# Nanobody design against a Gfo/Idh/MocA family oxidoreductase

The target is a Gfo/Idh/MocA family oxidoreductase from Lactobacillaceae.

Target sequence: MKKIKIGLIGLGRIGKMHLQNLANLRDLFEVTAICDPYSAELVELAKQFNISYTTKDYRELLKRPDVEAVAIASATNTHAEIIMAAARAKKNIMCEKPIDTDVARIKEVLKVVAITT

Starting nanobody (numbered sequentially, like the target): QVQLQESGGGLVQAGGSLRLSCAASGRTGRFIAFGWFRKAPGKEREFVAAISWSSGSTYYADSVKGRFAFSRDNAKNTVYLQMNSLKPEDTAVYYCVAIALHPVTSSYYLLRPYWGQGTQVTVSS

In silico complex, binder last:
Amino acid sequence: MKKIKIGLIGLGRIGKMHLQNLANLRDLFEVTAICDPYSAELVELAKQFNISYTTKDYRELLKRPDVEAVAIASATNTHAEIIMAAARAKKNIMCEKPIDTDVARIKEVLKVVAITT
Amino acid sequence: QVQLQESGGGLVQAGGSLRLSCAASGRTGRFIAFGWFRKAPGKEREFVAAISWSSGSTYYADSVKGRFAFSRDNAKNTVYLQMNSLKPEDTAVYYCVAIALHPVTSSYYLLRPYWGQGTQVTVSS
């Protein structure tokens, strides 16, 4: 069975939890890229989990051909923006919880997601 | 897999009203939002309206604001678009779209859009 190749965006406490969870599910997932704009731990986490690509900018992660889906663990107020960018890059979006999209962004999220998928 | 069934389209005189329905069926995750888009000949597909599934908040394209009302019935997995004061410019195939979360595991979901097949609305002058 082919693993889903994941780029993980956000490596705060919740993001690190997801990194470990996805790594524990190796039959289903392969984490190929990680991203955090506050990068003190990126290189060390990449070594620990044998991840080949790191970046501070999620837009660079979205350019990767070995990222098929993105998991978004950044601050909630960034989720709609990142969802729209991922959809434009033709990446699937994976989440643990319903995405909390503020009222001002739901029209834009629907427009971008519906058109690009 | 989610399936969307639109209904309520048809032919109506300018100034008239129609009510579109979109019923969701099949194995579903969790709905986030529903929307209506429309496609007229020679034009690109255009956003009409959206509704948040959790809050019920609605959004409209400027061209329909004040004339169209979007509502939901969570118990029936159905949304409605009440279209009043219809104009010939509203003539189009209307498409329902749902955004849902689909489980990959007990903890992880994929976000996916689902489209209906469309219902024709024709407004005669």
């Amino acid at each position: 069975m082919k693993k889903i190749k994941i780029g993980l965006i956000g490596l705060g406490r919740i993001g690190k939890m997801h990194l470990q969870n996805l790594a524990n599910l190796r039959d289903l997932f392969e984490v190929t890229a990680i991203c955090d704009p506050y990068s003190a731990e990126l290189v060390e986490l990449a070594k620990q989990f044998n991840i080949s690509y790191t970046t501070k900018d999620y837009r660079e992660l979205l350019k990767r051909p070995d990222v098929e889906a993105v998991a978004i663990a950044s601050a909630t107020n960034t989720h709609a923006e990142i969802i729209m960018a991922a959809a434009r890059a033709k990446k699937n979006i994976m989440c643990e919880k319903p995405i909390d999209t503020d009222v001002a962004r739901i029209k834009e999220v629907l427009k971008v997601v519906a058109i690009t998928t | 897999q989610v399936q969307l069934q639109e209904s309520g389209g048809g032919l109506v005189q300018a100034g008239g009203s129609l009510r579109l329905s979109c019923a969701a069926s099949g194995r579903t995750g969790r709905f986030i939002a529903f929307g209506w888009f429309r496609k007229a000949p020679g034009k690109e597909r255009e956003f009409v309206a959206a509704i948040s599934w959790s809050s019920g908040s609605t959004y409209y394209a400027d061209s329909v604001k004040g004339r169209f009302a979007f509502s939901r019935d969570n118990a029936k997995n159905t949304v409605y678009l009440q279209m009043n004061s219809l104009k010939p410019e509203d003539t189009a195939v209307y498409y329902c779209v749902a955004i849902a979360l689909h489980p990959v595991t007990s903890s992880y979901y994929l976000l996916r859009p689902y489209w209906g097949q469309g219902t024709q609305v024709t407004v005669s002058s």

All structures and binding effects described here are computed, and none has been measured.

## CDR3 contacts

Round 1 tests Y108F in the binder's CDR3. The tyrosine hydrogen-bonds to target H18 and lies against N21, L22, L25, F29, M94 and E96. Predicted affinity rises sharply, and the variant becomes the working design. The phenylalanine keeps target H18, M94 and E96 but now reaches A71, A73 and C95, while binder S107 gains a backbone hydrogen bond with target K97. Without its hydroxyl, the ring probably settles better into this largely nonpolar site on the target's strands.

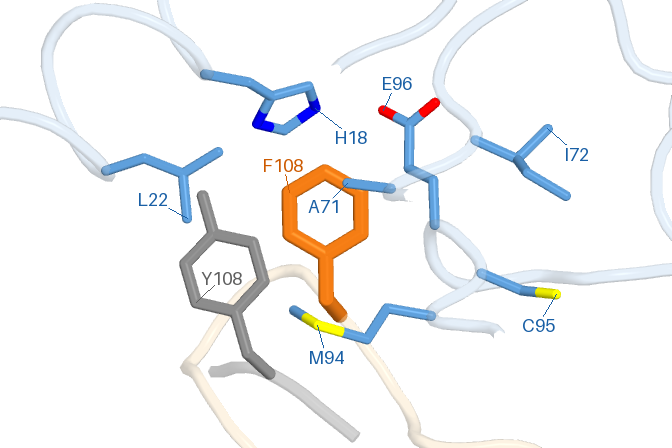
Y108F among target H18, A71, M94, C95 and E96, with the old side chain gray, the new one orange and target residues blue. Only one of the repeated predictions is pictured each time, with dashes for its possible hydrogen bonds; the description keeps to bonds found in a majority of the models.

Round 2 makes P103D, replacing a CDR3 proline that has no steady contact with the target. The mutation is computed to be favorable and is kept. The aspartate forms a salt bridge with target K97, and hydrogen bonds appear from the binder's T105 backbone to K97 and from binder W115 to target T117. Giving the lysine a polar partner may explain the gain, as may freeing the loop from proline's constraint.

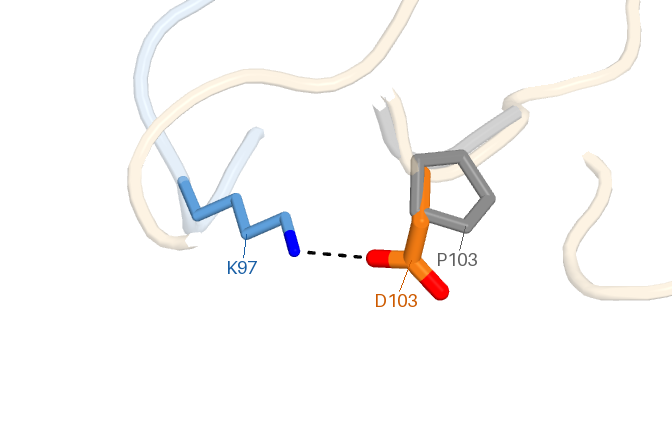
P103D beside target K97.

In round 3, I99Q changes a binder isoleucine that rests on L110 and V113 of a target helix. Predicted affinity falls steeply, so the isoleucine stays. Glutamine only grazes those two residues, and the binder also loses R112's hydrogen bond to target N92 and P113's contact with target T117. A polar amide is probably a poor cover for this hydrophobic patch.

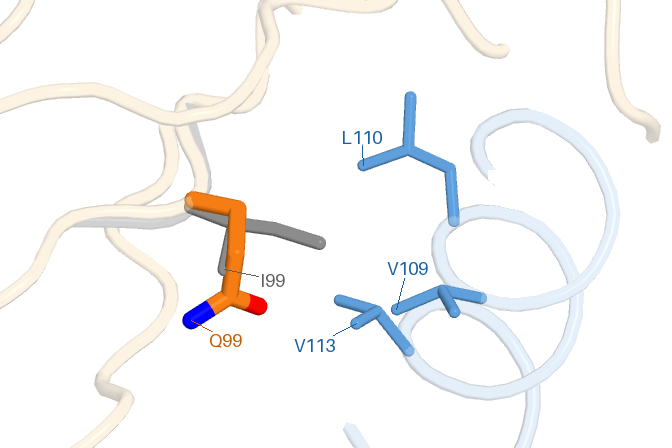
I99Q near target V109, L110 and V113.

Round 4 tries F108N, at the binder ring seated among target H18, A71, A73 and M94 to E96. This is computed to be strongly unfavorable and is dropped. The variant cannot be placed on the target with confidence, so its contacts are unknown. Asparagine is likely too small and polar to fill the ring's space.

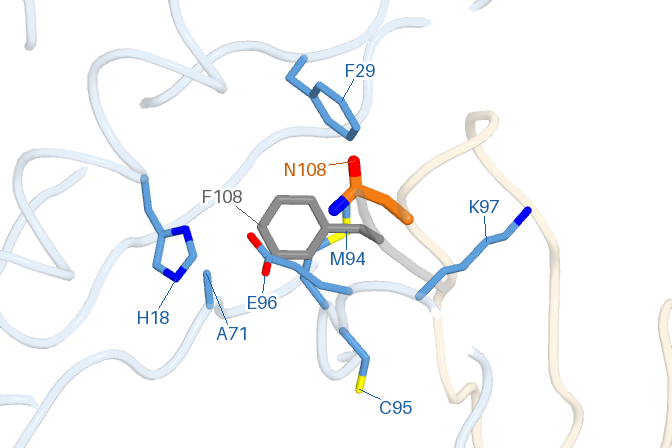
F108N with target H18, F29, A71 and M94 to K97.

Round 5 combines I99L/F108Y/L111D. Binder I99 covers target L110 and V113, F108 occupies the site beside target H18 and M94, and L111 touches target I83 and I93 while pairing with the I93 backbone. Predicted affinity falls far below that of the working design, which is retained. No reliable complex emerges. Undoing round 1 and putting a charge against two isoleucines are both plausible causes, but the three mutations cannot be separated here.

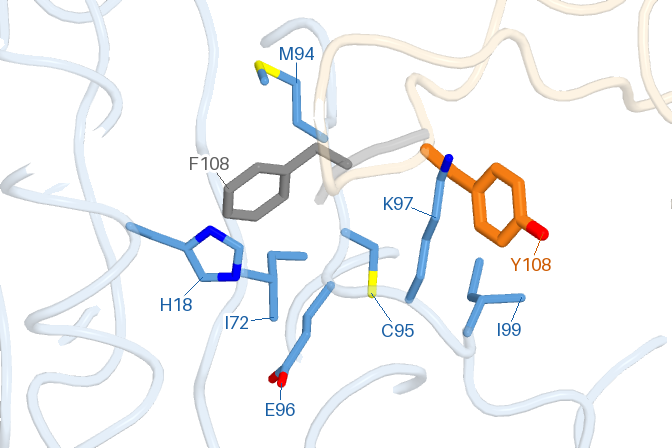
F108Y, one of the three mutations, with target H18, I72, M94 to K97 and I99.

## CDR2 and neighboring loops

Round 6 spans all three CDRs with G29S/S52D/V104T. Binder G29 has no steady contact, S52 brushes target I106, and V104 lightly touches target M94. The set is computed to be unfavorable and is discarded. S29 still makes no lasting contact, D52 skims target V103 and I106, and T104 stays marginal at M94. Binder F37 picks up target I115, but binder I32 and F47 lose target I106 and L110, respectively. Added polarity beside hydrophobic residues may be the cost, though no single mutation can be blamed.

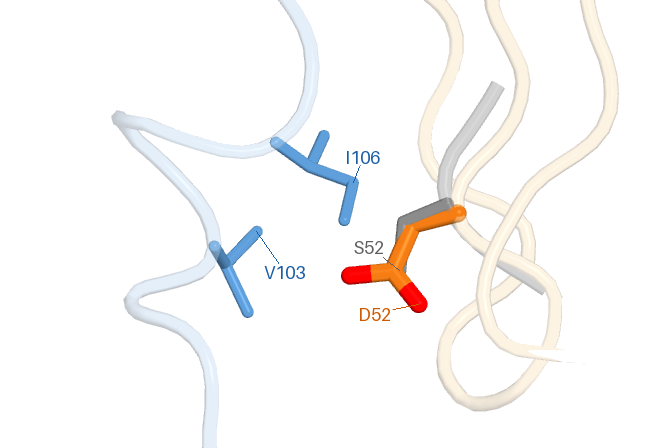
S52D beside target V103 and I106.

Round 7 introduces S54Q at a CDR2 serine with no stable target contact. Predicted affinity holds about level, and the working design keeps its serine. The longer glutamine does reach target T101, but this seemingly peripheral contact adds little.

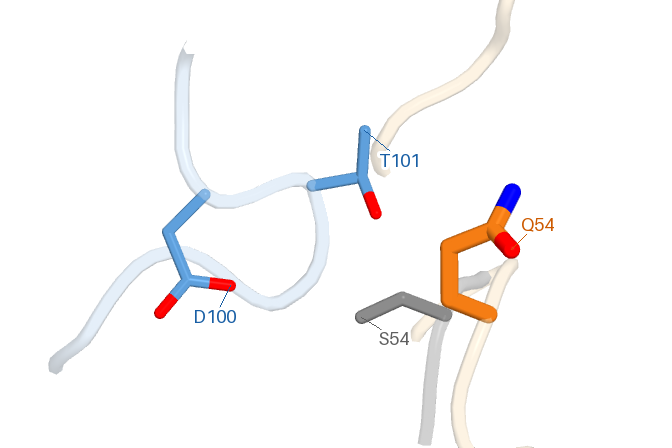
S54Q near target D100 and T101.

Round 8 applies D103N to the CDR3 aspartate that forms the salt bridge with target K97. The mutation is computed to be roughly neutral, and D103 remains. Asparagine hydrogen-bonds to the same lysine, while the bond between binder W115 and target T117 disappears. Read with round 2, this suggests that the position benefits from a polar partner for K97 and does not need a full charge.

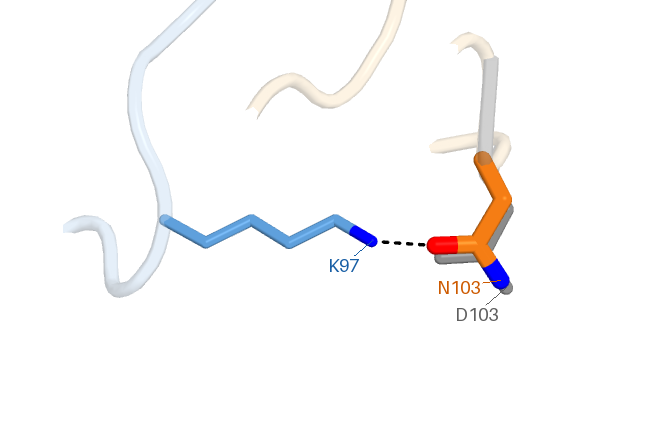
D103N beside target K97.

In round 9, S57T alters a CDR2 serine that just grazes target V103. Predicted affinity is essentially unchanged, and the mutation is not adopted. Threonine makes no steady contact. Elsewhere, binder F37 gains target I115, binder F47 leaves target L110, and the hydrogen bonds from binder R112 to target N92 and binder W115 to target T117 are lost. Those bonds therefore seem to contribute little.

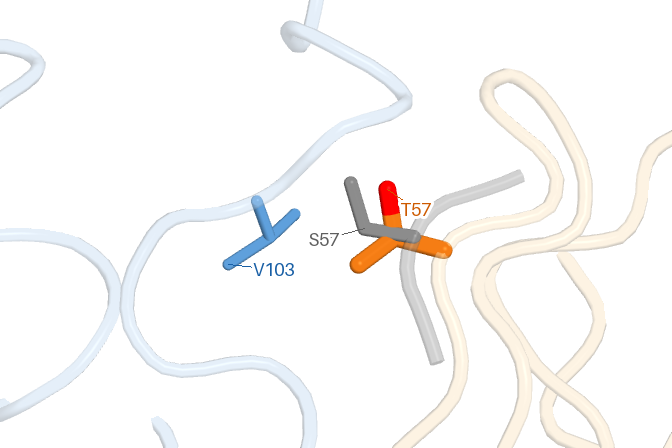
S57T next to target V103.

## CDR1, CDR2 and the base of CDR3

Round 10 brings together I32K/Y59S/P113F. Binder I32 touches target I106. Y59 lies against target V103 and K107 and hydrogen-bonds to the V103 backbone, while P113 contacts target V113 and T117. Predicted affinity rises, and all three mutations enter the working design.

K32 now hydrogen-bonds to the backbone of target I99 and leans on T101, S59 retains only V103, and F113 spans target I93 and V113. Binder R45 gains a hydrogen bond to the target's A114 backbone, and binder L111 and W115 add packing, although binder F47 and I99 each lose a contact. The lysine's reach and the ring's wider hydrophobic surface could both help, but none of the three is tested alone.

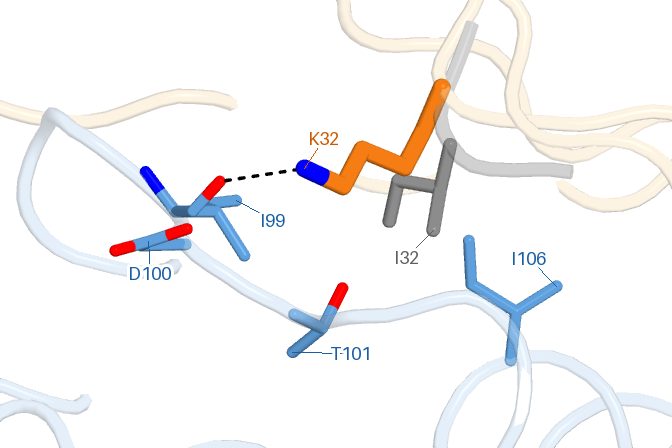
I32K with target I99, D100, T101 and I106.

Round 11 tests I51Y/S57T/F108T. Binder I51 brushes target V103, S57 now rests on it, and F108 fills its site by target H18 and M94. The combination is computed to be highly unfavorable and is set aside. Its binding arrangement is too uncertain to give contacts. Since S57T was neutral earlier and F108N was costly, loss of the ring is a likely cause, though I51Y may contribute.

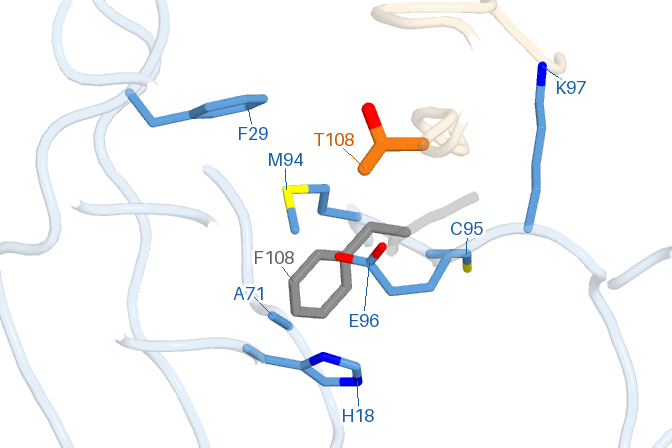
F108T with target H18, F29, A71 and M94 to K97.

Round 12 makes G35P at the end of CDR1, where the glycine has only a glancing contact with target L110. Predicted affinity falls a long way, and glycine is retained. There is no confident model of the complex. Proline restricts the backbone and removes its amide hydrogen, so it may distort the nanobody strand that faces the target helix.

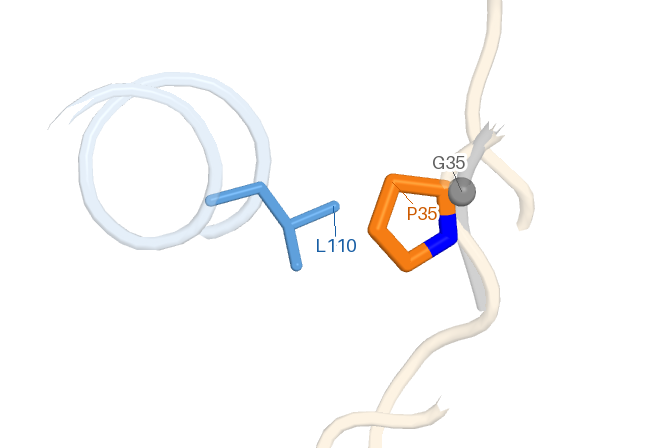
G35P laid onto the earlier design's pose, near target L110.

## The middle of CDR3

Round 13 tries F108Y alone, adding a hydroxyl to the binder ring that contacts target H18, A71, A73 and M94 to E96. It is computed to be very unfavorable, and F108 stays. The tyrosine hydrogen-bonds to target H18 and N21 and returns toward L22, L25 and F29, leaving A71, A73 and C95. The whole binder shifts, with new framework contacts, and its K32 loses target I99 and T101. As round 1 suggested, the hydroxyl seems to draw the ring out of its better seat, at a cost the extra hydrogen bonds do not repay.

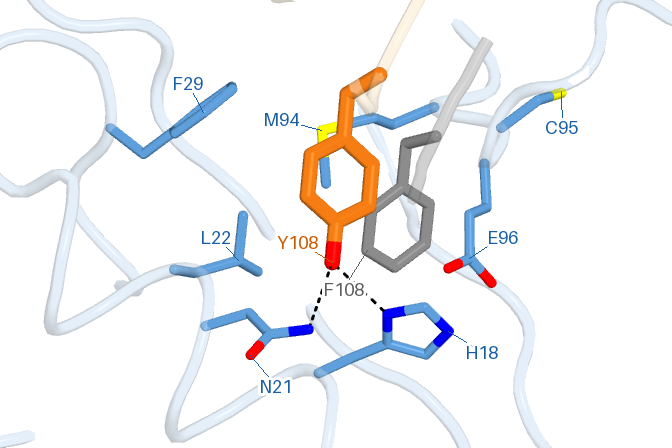
F108Y among target H18, N21, L22, F29 and M94 to E96.

In round 14, S106Y enlarges a binder serine that lightly touches target K97. Predicted affinity falls heavily, so the working design stands. The tyrosine reaches target N21 and L25, and CDR1 and CDR2 gain contacts with target P98, D100 and T101. However, binder D103 and T105 both lose their bonds to K97, and binder Y109 leaves target I99. Accommodating the bulky ring probably pulls CDR3 away from the lysine.

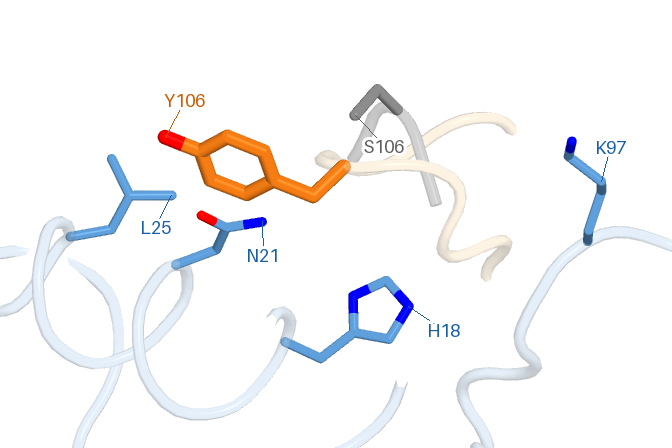
S106Y with target H18, N21, L25 and K97.

Round 15 places L101R at a binder leucine that only skims target I99. The mutation is computed to be markedly unfavorable and is rejected. No dependable pose is found. A long, charged side chain may fit poorly between CDR3 and the target loop, despite how little the leucine touches.

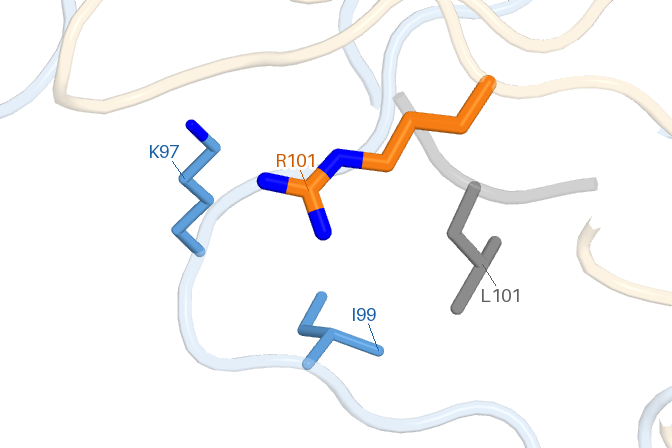
L101R near target K97 and I99.

Round 16 tries L101F at the same leucine, again giving up its light contact with target I99. Predicted affinity falls sharply, and L101 is kept. The ring meets target P98, binder V104 moves from target M94 to F29, and binder D103 and T105 lose their bonds to target K97. Together with the arginine result, this suggests that larger side chains here, charged or not, disturb the loop's fit.

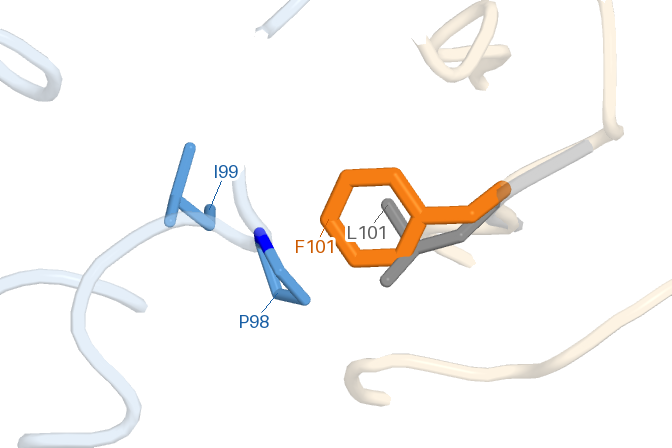
L101F beside target P98 and I99.

## The overall interface

The best design is the working design from round 10, carrying I32K/Y59S/P103D/Y108F/P113F. Its predicted affinity is far above that of the starting nanobody, and its interface is modelled with confidence.

Final sequence: QVQLQESGGGLVQAGGSLRLSCAASGRTGRFKAFGWFRKAPGKEREFVAAISWSSGSTSYADSVKGRFAFSRDNAKNTVYLQMNSLKPEDTAVYYCVAIALHDVTSSFYLLRFYWGQGTQVTVSS

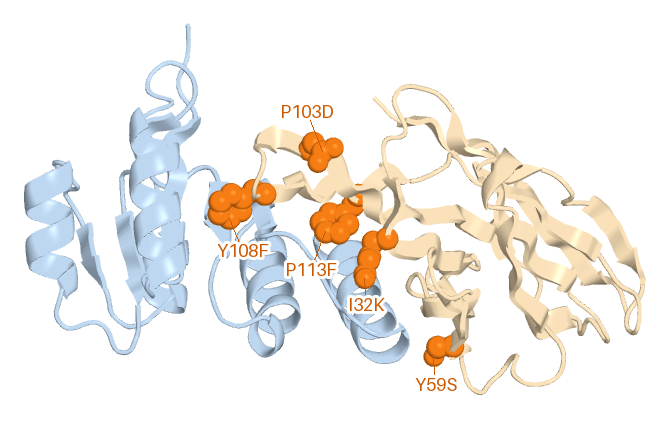
The final complex, with the target pale blue, the binder pale orange and side chains that differ from the start shown as orange spheres.

The predictions favor a CDR3 that pairs its backbone with target I93, C95 and K97 through binder L111, Y109 and S107, and seats a phenylalanine at 108 among target H18, A71, A73 and M94. They also favor aspartate or asparagine at binder 103 for target K97, and a hydrophobic residue such as isoleucine at binder 99 for target L110. Binder F37, F47 and W115 cover the same target helix. K32, S59 and F113 are supported only as a set, while the CDR2 mutations tried alone at 54 and 57 make little difference.

In the binder, the predictions argue against tyrosine or small polar residues at 108, glutamine at 99, proline at 35 and added bulk at 101 or 106. New contacts are not expected to help when they come at the expense of the ring's seat or the bonds to target K97.